Biochemist: How does a binder grip a helical surface that puts greasy aromatic rings right beside a positive charge? That is the problem on this methylated-DNA--[protein]-cysteine S-methyltransferase from Chloroflexota.

The target: MTGFFERVYRVVRRIPPGRVVSYGDVARMLEHPHAARTVGWALGSLPEGSGVPWQRVINSEGRVSTSHQEDGVNLQRALLEAEGVEFDESGRVDWGRFGWVGLSRQEIEALLDA

The starting nanobody, numbered sequentially like the target: EVQLVESGGGLVQAGGFLRLSCELRGSTSSIDDMAWFRQAPGKEREFVAGMADSTLYAEFVKGRFTISRDNAKSTVYLQMSSLKPEDTAIYFCARRVDETSGGISYFKIYWGRGTQVTVSS

Here is the predicted structure of the unmutated complex.
């Protein structure tokens, strides 16, 4: 099962703790630069306990984009803060401090050929 | 508030055809960001076809299924042809919605209840 969703999961598993990317960044790494919403579908459909660090993918404005809350606290934000990610007063992360540069073409090819 | 109502499932022989429908019921919502998923017994839910930034199909579809929409009816369709026993599953309609809470935008995926497709050999 090496379809688009599995490719998203493989890329997302490579994001280091405390780093973030956008949905568009993942789509571009997978050579589907117009598929940001489909990346969102892949991550939003993950079963509980998958181990895929979906929280590390945020919107291009630098804000969390999932609505799930526990005890009145946004889960995605809470998970990122536990990893050391900081949000400013507008709820945005600093891409310079927390952005991930991604994988090289060779790394992507090796990851997707497995 | 917004409801997804799937229909069109059933029992069909291999090689047969079905058209699944997903009607969006509720207020003024658009059908721009919709998808079909399926889940066979004992397997994880998997993507089938999506209508978002563009049309995208899972590799196993291989041109056998077509996603389409009728904006006037607020309905998304999955036209299924050349059905195989491996296509037996519950098919779910799903909708991605951008929501605002406390002035902050989020997205959420709403799932339908599913419609059973059974393909006999």
């Amino acid at each position: 099962m090496t379809g688009f969703f599995e490719r998203v999961y493989r890329v997302v598993r490579r994001i280091p703790p405390g780093r973030v990317v956008s949905y568009g960044d993942v789509a571009r790494m997978l050579e589907h630069p117009h598929a940001a919403r489909t990346v969102g579908w892949a991550l939003g459909s993950l079963p509980e306990g998958s181990g895929v660090p979906w929280q590390r993918v945020i919107n291009s404005e630098g804000r969390v984009s999932t609505s799930h809350q526990e005890d009145g606290v946004n889960l995605q934000r809470a998970l990122l803060e536990a990893e050391g990610v900081e949000f400013d007063e507008s709820g945005r992360v600093d891409w310079g401090r927390f952005g991930w540069v991604g994988l090289s073409r060779q790394e992507i090819e090796a990851l997707l050929d497995a | 508030e917004v409801q997804l109502v799937e229909s069109g499932g059933g029992l069909v022989q291999a090689g047969g055809f079905l058209r699944l429908s997903c009607e969006l019921r509720g207020s003024t919502s658009s059908i721009d960001d919709m998808a079909w998923f399926r889940q066979a017994p004992g397997k994880e839910r998997e993507f089938v076809a999506g209508m978002a930034d563009s049309t995208l199909y899972a590799e196993f579809v291989k041109g056998r299924f077509t996603i389409s929409r009728d904006n006037a009816k607020s309905t998304v369709y999955l036209q299924m042809s050349s059905l195989k026993p491996e296509d037996t599953a519950i098919y779910f309609c799903a909708r991605r919605v951008d929501e605002t809470s406390g002035g902050i935008s989020y997205f959420k995926i709403y799932w339908g209840r599913g419609t059973q497709v059974t393909v006999s050999s």

Structural biologist: The target's helices present Phe4, Phe5, Trp41 and Arg37. Initially, binder Asp33 forms a salt bridge with Arg37 and hydrogen-bonds to Trp41, while framework Phe37 and Phe47 cover target Phe5. All structures and binding effects here come from computer prediction, not laboratory measurement. Each mutant is compared with the baseline, the best design so far.

Biochemist: Can the mutant with A52F, D53E and R96L out-bind the start?

Structural biologist: It is predicted to, and becomes the baseline. In CDR2, Ala52 only grazed the target, whereas Phe52 nestles against target Phe5, Thr38 and Trp41. Glu53 keeps the backbone hydrogen bonds to target Ala36 and Arg37 and adds bonds to Thr38. In CDR3, Leu96 still touches Trp41 but removes a positive charge near Arg37. Any of these could contribute.

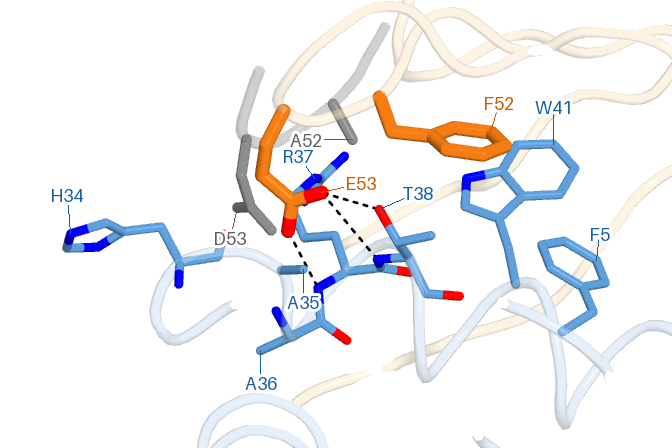
D53E and A52F near target Phe5, Arg37, Thr38 and Trp41, with old side chains gray, new ones orange and target residues blue. The close-ups each come from a single predicted structure, whose polar contacts are dashed; the text goes by what most predictions agree on, which may be fewer bonds.

Biochemist: Tell me whether E53Y gains or loses affinity.

Structural biologist: It loses heavily in the prediction, with no reliable placement. A bulky neutral ring probably cannot replace a carboxylate that accepts hydrogen bonds from the target's backbone.

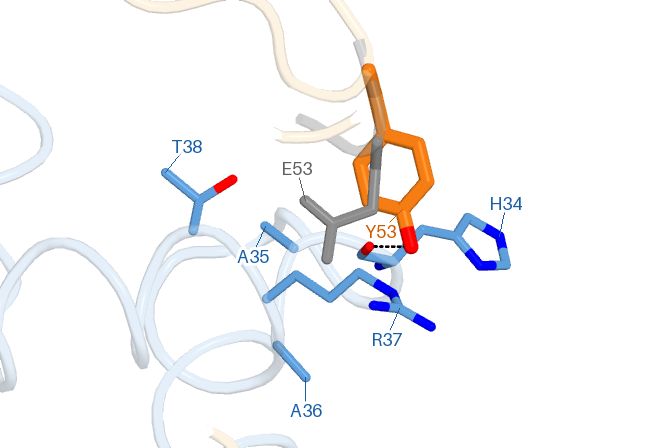
E53Y beside target Ala36, Arg37 and Thr38.

Biochemist: Where do F52G, E53D and L96R together leave affinity?

Structural biologist: Predicted lower, and the docking becomes uncertain. The mutant drops the ring, shortens the acid and restores the positive charge, so blame cannot be apportioned.

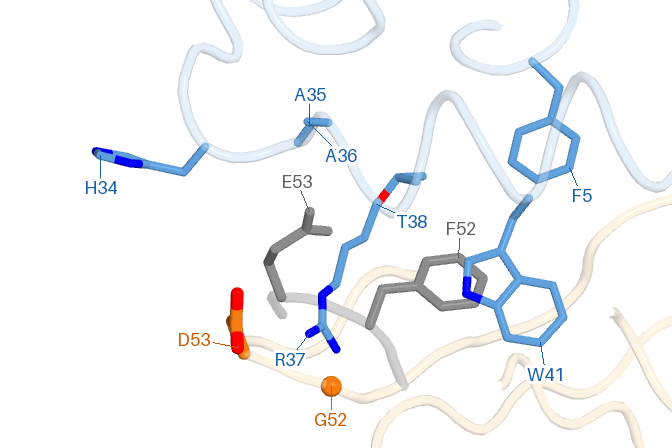
E53D and F52G near target Phe5, Arg37, Thr38 and Trp41.

Biochemist: How does D32I affect the favourability of binding?

Structural biologist: Computed favourability goes up, so Ile32 joins the baseline. Neither side chain at this CDR1 position touches the target steadily, leaving the gain unexplained.

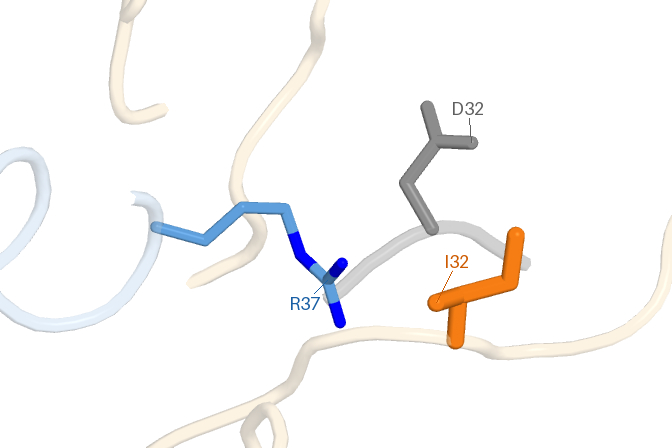
D32I with target Arg37.

Biochemist: Give me a call on S54L: keep, cut or indifferent?

Structural biologist: Cut; predicted binding worsens. Ser54 in CDR2 had no stable contact, and Leu54 reaches target Phe4, His32 and Ala35. Binder Glu53 gains a salt bridge to Arg37 but loses its bond to Ala36, and binder Glu59 leaves target Met1. Those losses may outweigh the gains here.

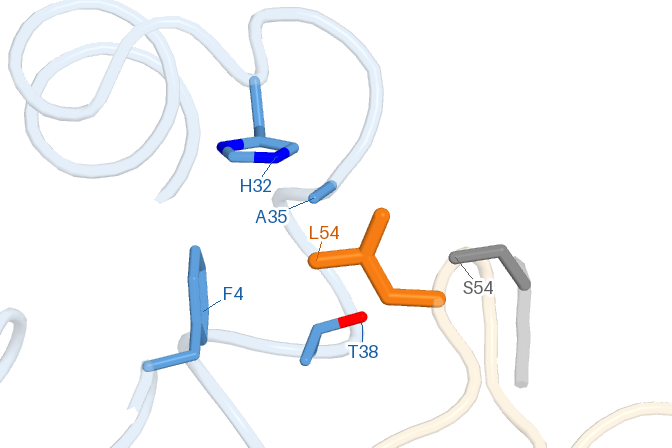
S54L near target Phe4, His32 and Ala35.

Biochemist: Can I109Q beat the baseline?

Structural biologist: No, it is predicted to fall far short, without a trustworthy pose. Ile109 in CDR3 lies against target Trp41, Gly44 and Ser45, and a polar amide probably covers that indole poorly.

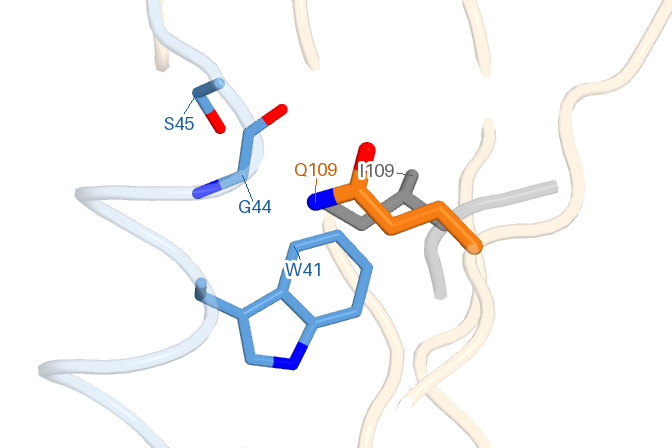
I109Q near target Trp41, Gly44 and Ser45.

Biochemist: Does F52K gain or lose affinity?

Structural biologist: Predicted affinity drops sharply, and no clear binding arrangement emerges. Lysine would put a charge between target Phe5 and Trp41, near the positive Arg37, where phenylalanine offered a nonpolar face.

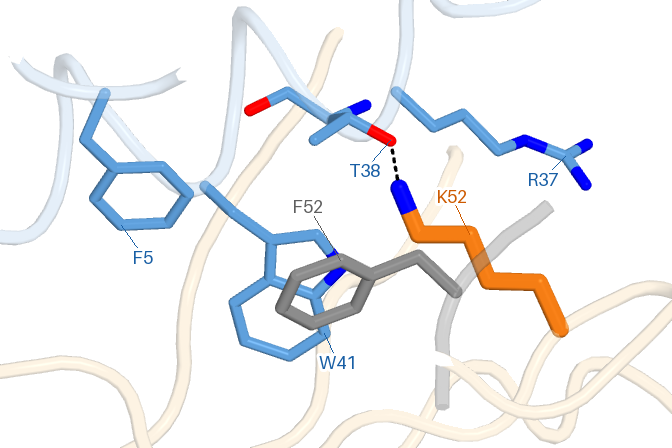
F52K among target Phe5, Arg37, Thr38 and Trp41.

Biochemist: And I104E, loss or gain?

Structural biologist: Neither, by the prediction, so Ile104 stays. This CDR3 position trades contact with target Thr66 for contact with Arg63, which suggests some tolerance there.

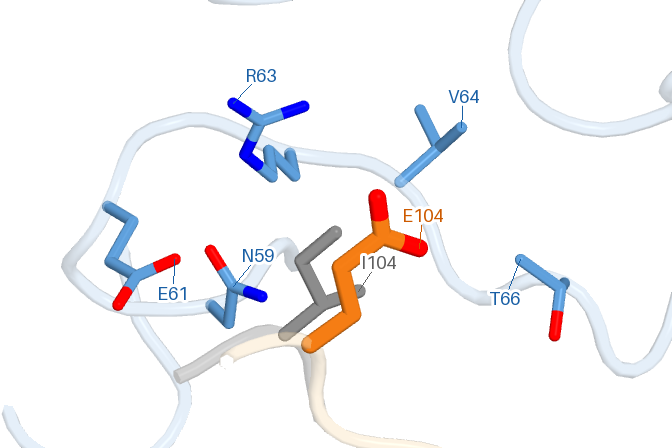
I104E near target Arg63 and Thr66.

Biochemist: What do I32Y, F52A and E53D do to the favourability of binding?

Structural biologist: It falls steeply in the model, and the pose is unresolved. Positions 52 and 53 revert to their starting residues, plausibly giving up aromatic packing and reach, but the effect of Tyr32 cannot be separated.

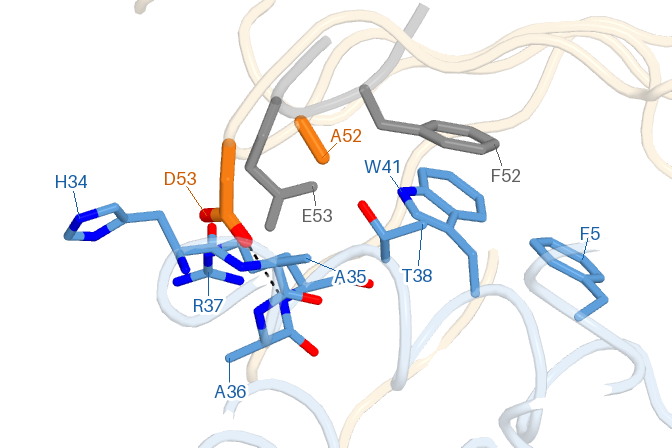
E53D and F52A near target Phe5, Thr38 and Trp41.

Biochemist: Keep or cut S105D?

Structural biologist: Keep; modelled binding improves, giving a new baseline. Ser105 in CDR3 only brushed the target around Ser65. Asp105 hydrogen-bonds to both the side chain and backbone of target Ser67, probably a firmer hold.

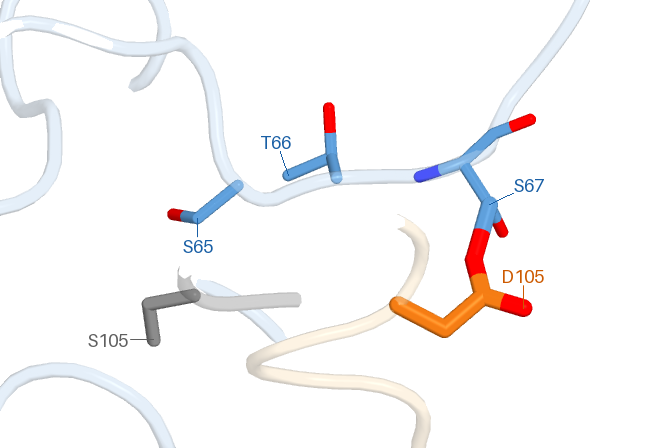
S105D near target Ser65, Thr66 and Ser67, with the old binder overlaid on the new pose.

Biochemist: Can L56I out-bind that baseline?

Structural biologist: No, it is computed to bind far worse. Leu56 in CDR2 rests on target Phe4 and Phe5, while Ile56 merely skims Thr38. In this setting, branching nearer the backbone seems to cost the contact with both rings.

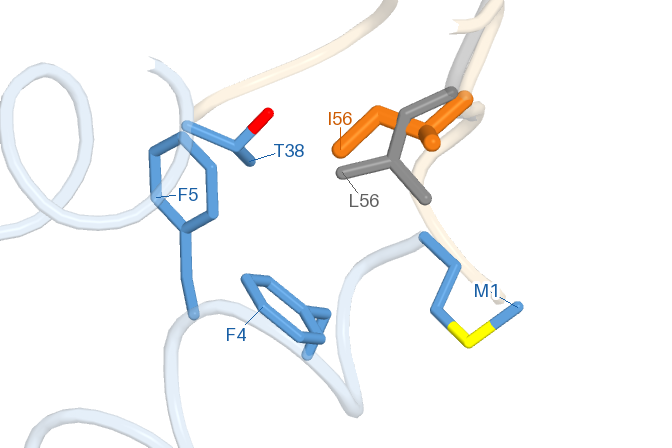
L56I near target Phe4, Phe5 and Thr38.

Biochemist: Tell me how affinity moves with S54L, D98E and K108T.

Structural biologist: It shows a large predicted loss. Leu54 makes the same contacts as before. In CDR3, Glu98 stays off the target like the aspartate it replaces, and Thr108 hydrogen-bonds to target Ser67, which lysine hardly reached. However, binder Phe37, Glu59 and Trp111 lose target Phe5, Met1 and Ser45, respectively.

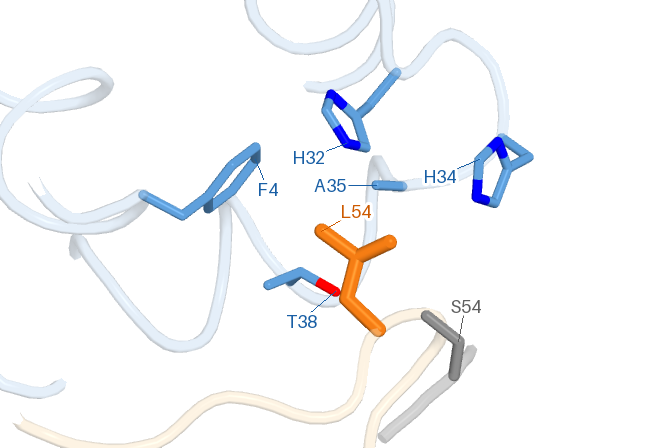
S54L near target Phe4, His32, His34 and Ala35.

Biochemist: What about S54L alone, now that Asp105 is present?

Structural biologist: Predicted affinity is again lower. Leu54 finds its earlier partners and Glu53 bridges to target Arg37, but binder Phe37, Glu59 and Trp111 lose the same contacts. Leucine can therefore cause that disturbance without the other two edits.

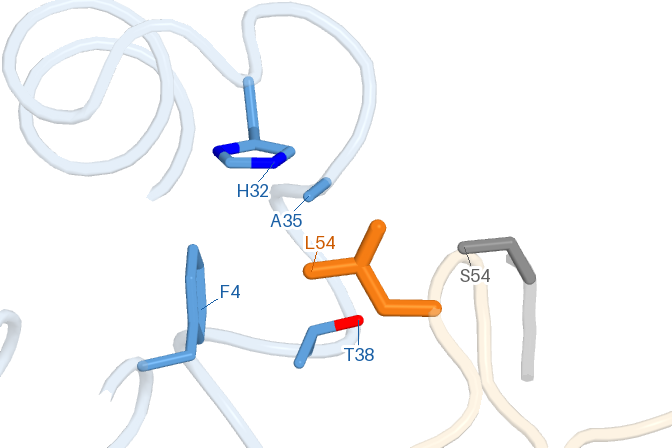
S54L near target Phe4, His32, Ala35 and Thr38.

Biochemist: How does E53D alone affect favourability?

Structural biologist: The computed value goes far down. Aspartate still bonds to target Arg37 and Thr38 but loses His34 and the backbone of Ala36. The charge is identical, so glutamate's extra methylene appears to supply useful reach.

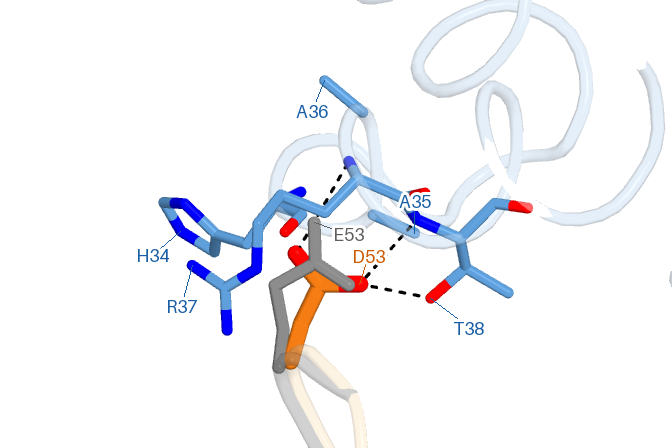
E53D near target His34, Ala36, Arg37 and Thr38.

Biochemist: Your call on F52G alone?

Structural biologist: Cut; predicted binding is much worse, with no dependable placement. Glycine leaves nothing to span target Phe5, Thr38 and Trp41, and may also loosen the loop.

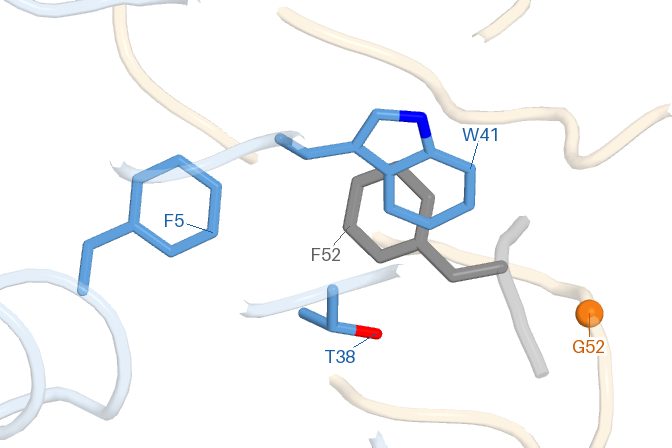
F52G near target Phe5, Thr38 and Trp41.

Biochemist: Can F107Y outdo the baseline?

Structural biologist: No, the prediction is about a tie, so Phe107 stays. This CDR3 ring moves from target Tyr23 to Thr66 and His68, apparently an even exchange.

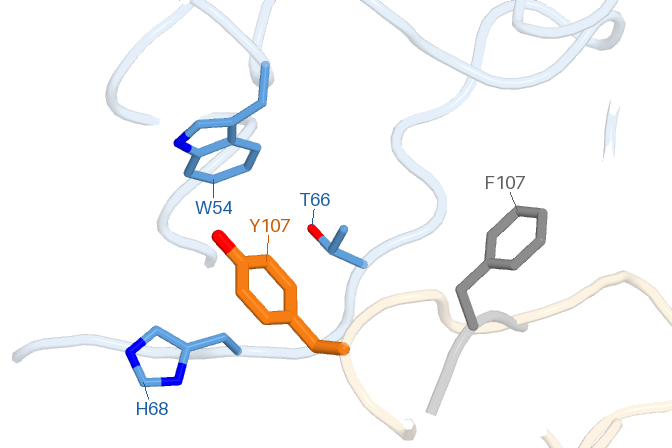
F107Y near target Thr66 and His68, with the old binder overlaid on the new pose.

Biochemist: Do D33N, F52G, L56Y and F107Y together gain or lose affinity?

Structural biologist: They lose a great deal in the model, and the binder's position is uncertain. Asn33 lacks the charge for the salt bridge to target Arg37, and Tyr56 adds bulk where leucine met Phe4 and Phe5. Yet F52G alone was already very damaging, so this says little about the others.

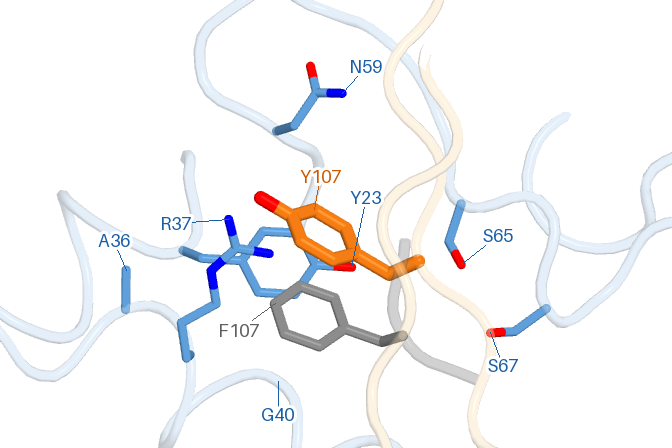
F107Y with target Tyr23, Ser65 and Ser67.

Biochemist: Which way does affinity go with I31T, M34S, S54L and L56I?

Structural biologist: It gains in the prediction, and these edits are kept. In CDR1, position 31 remains off the target and Ser34 gives up methionine's faint touch on target Trp41. The pose shifts, with Leu54 meeting target Phe4, His32, Ala35 and Thr38, and Ile56 covering Phe4, Phe5 and Thr38. Binder Glu53 bridges to Arg37 and binder Glu44 bonds to the backbone of target Glu48, although binder Phe37 leaves Phe5 and Leu96 leaves Trp41. S54L and L56I each hurt alone, so their fit probably depends on each other or on the CDR1 edits.

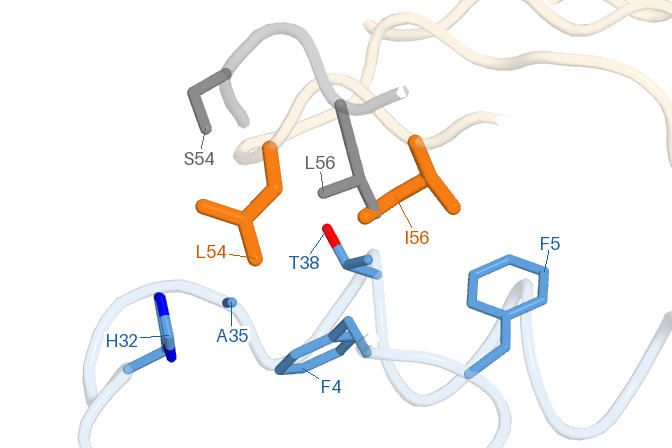
L56I and S54L near target Phe4, Phe5, His32, Ala35 and Thr38.

Biochemist: Which design is best overall?

Structural biologist: That mutant, predicted to bind far better than the start, with a confidently modelled interface. It carries I31T, D32I, M34S, A52F, D53E, S54L, L56I, R96L and S105D.

Its sequence: EVQLVESGGGLVQAGGFLRLSCELRGSTSSTIDSAWFRQAPGKEREFVAGMFELTIYAEFVKGRFTISRDNAKSTVYLQMSSLKPEDTAIYFCARLVDETSGGIDYFKIYWGRGTQVTVSS

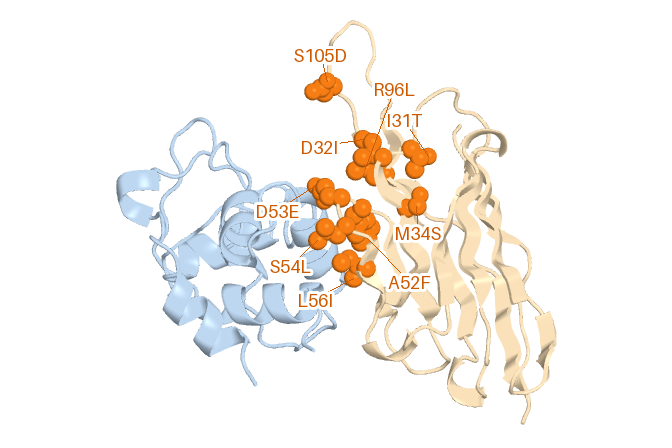
The final complex, with the target pale blue, the binder pale orange and side chains that differ from the start as orange spheres.

Biochemist: So what does this target want from a binder?

Structural biologist: The predictions favor nonpolar cover for its aromatic rings, with binder Phe52 spanning target Phe5 and Trp41, and Ile109 and framework Phe37 against Trp41. They favor acids around target Arg37: binder Asp33, which persists but is never edited alone, and Glu53, long enough to reach the neighbouring backbone. Binder Leu54 and Ile56 suit the Phe4 patch, but are favored only in the combination with Thr31 and Ser34. Asp105 helps when introduced, though its contact with target Ser67 is absent from the final interface, and binder positions 104 and 107 tolerate the swaps tried. The predictions argue against glycine or lysine at 52, aspartate or tyrosine at 53, and glutamine at 109.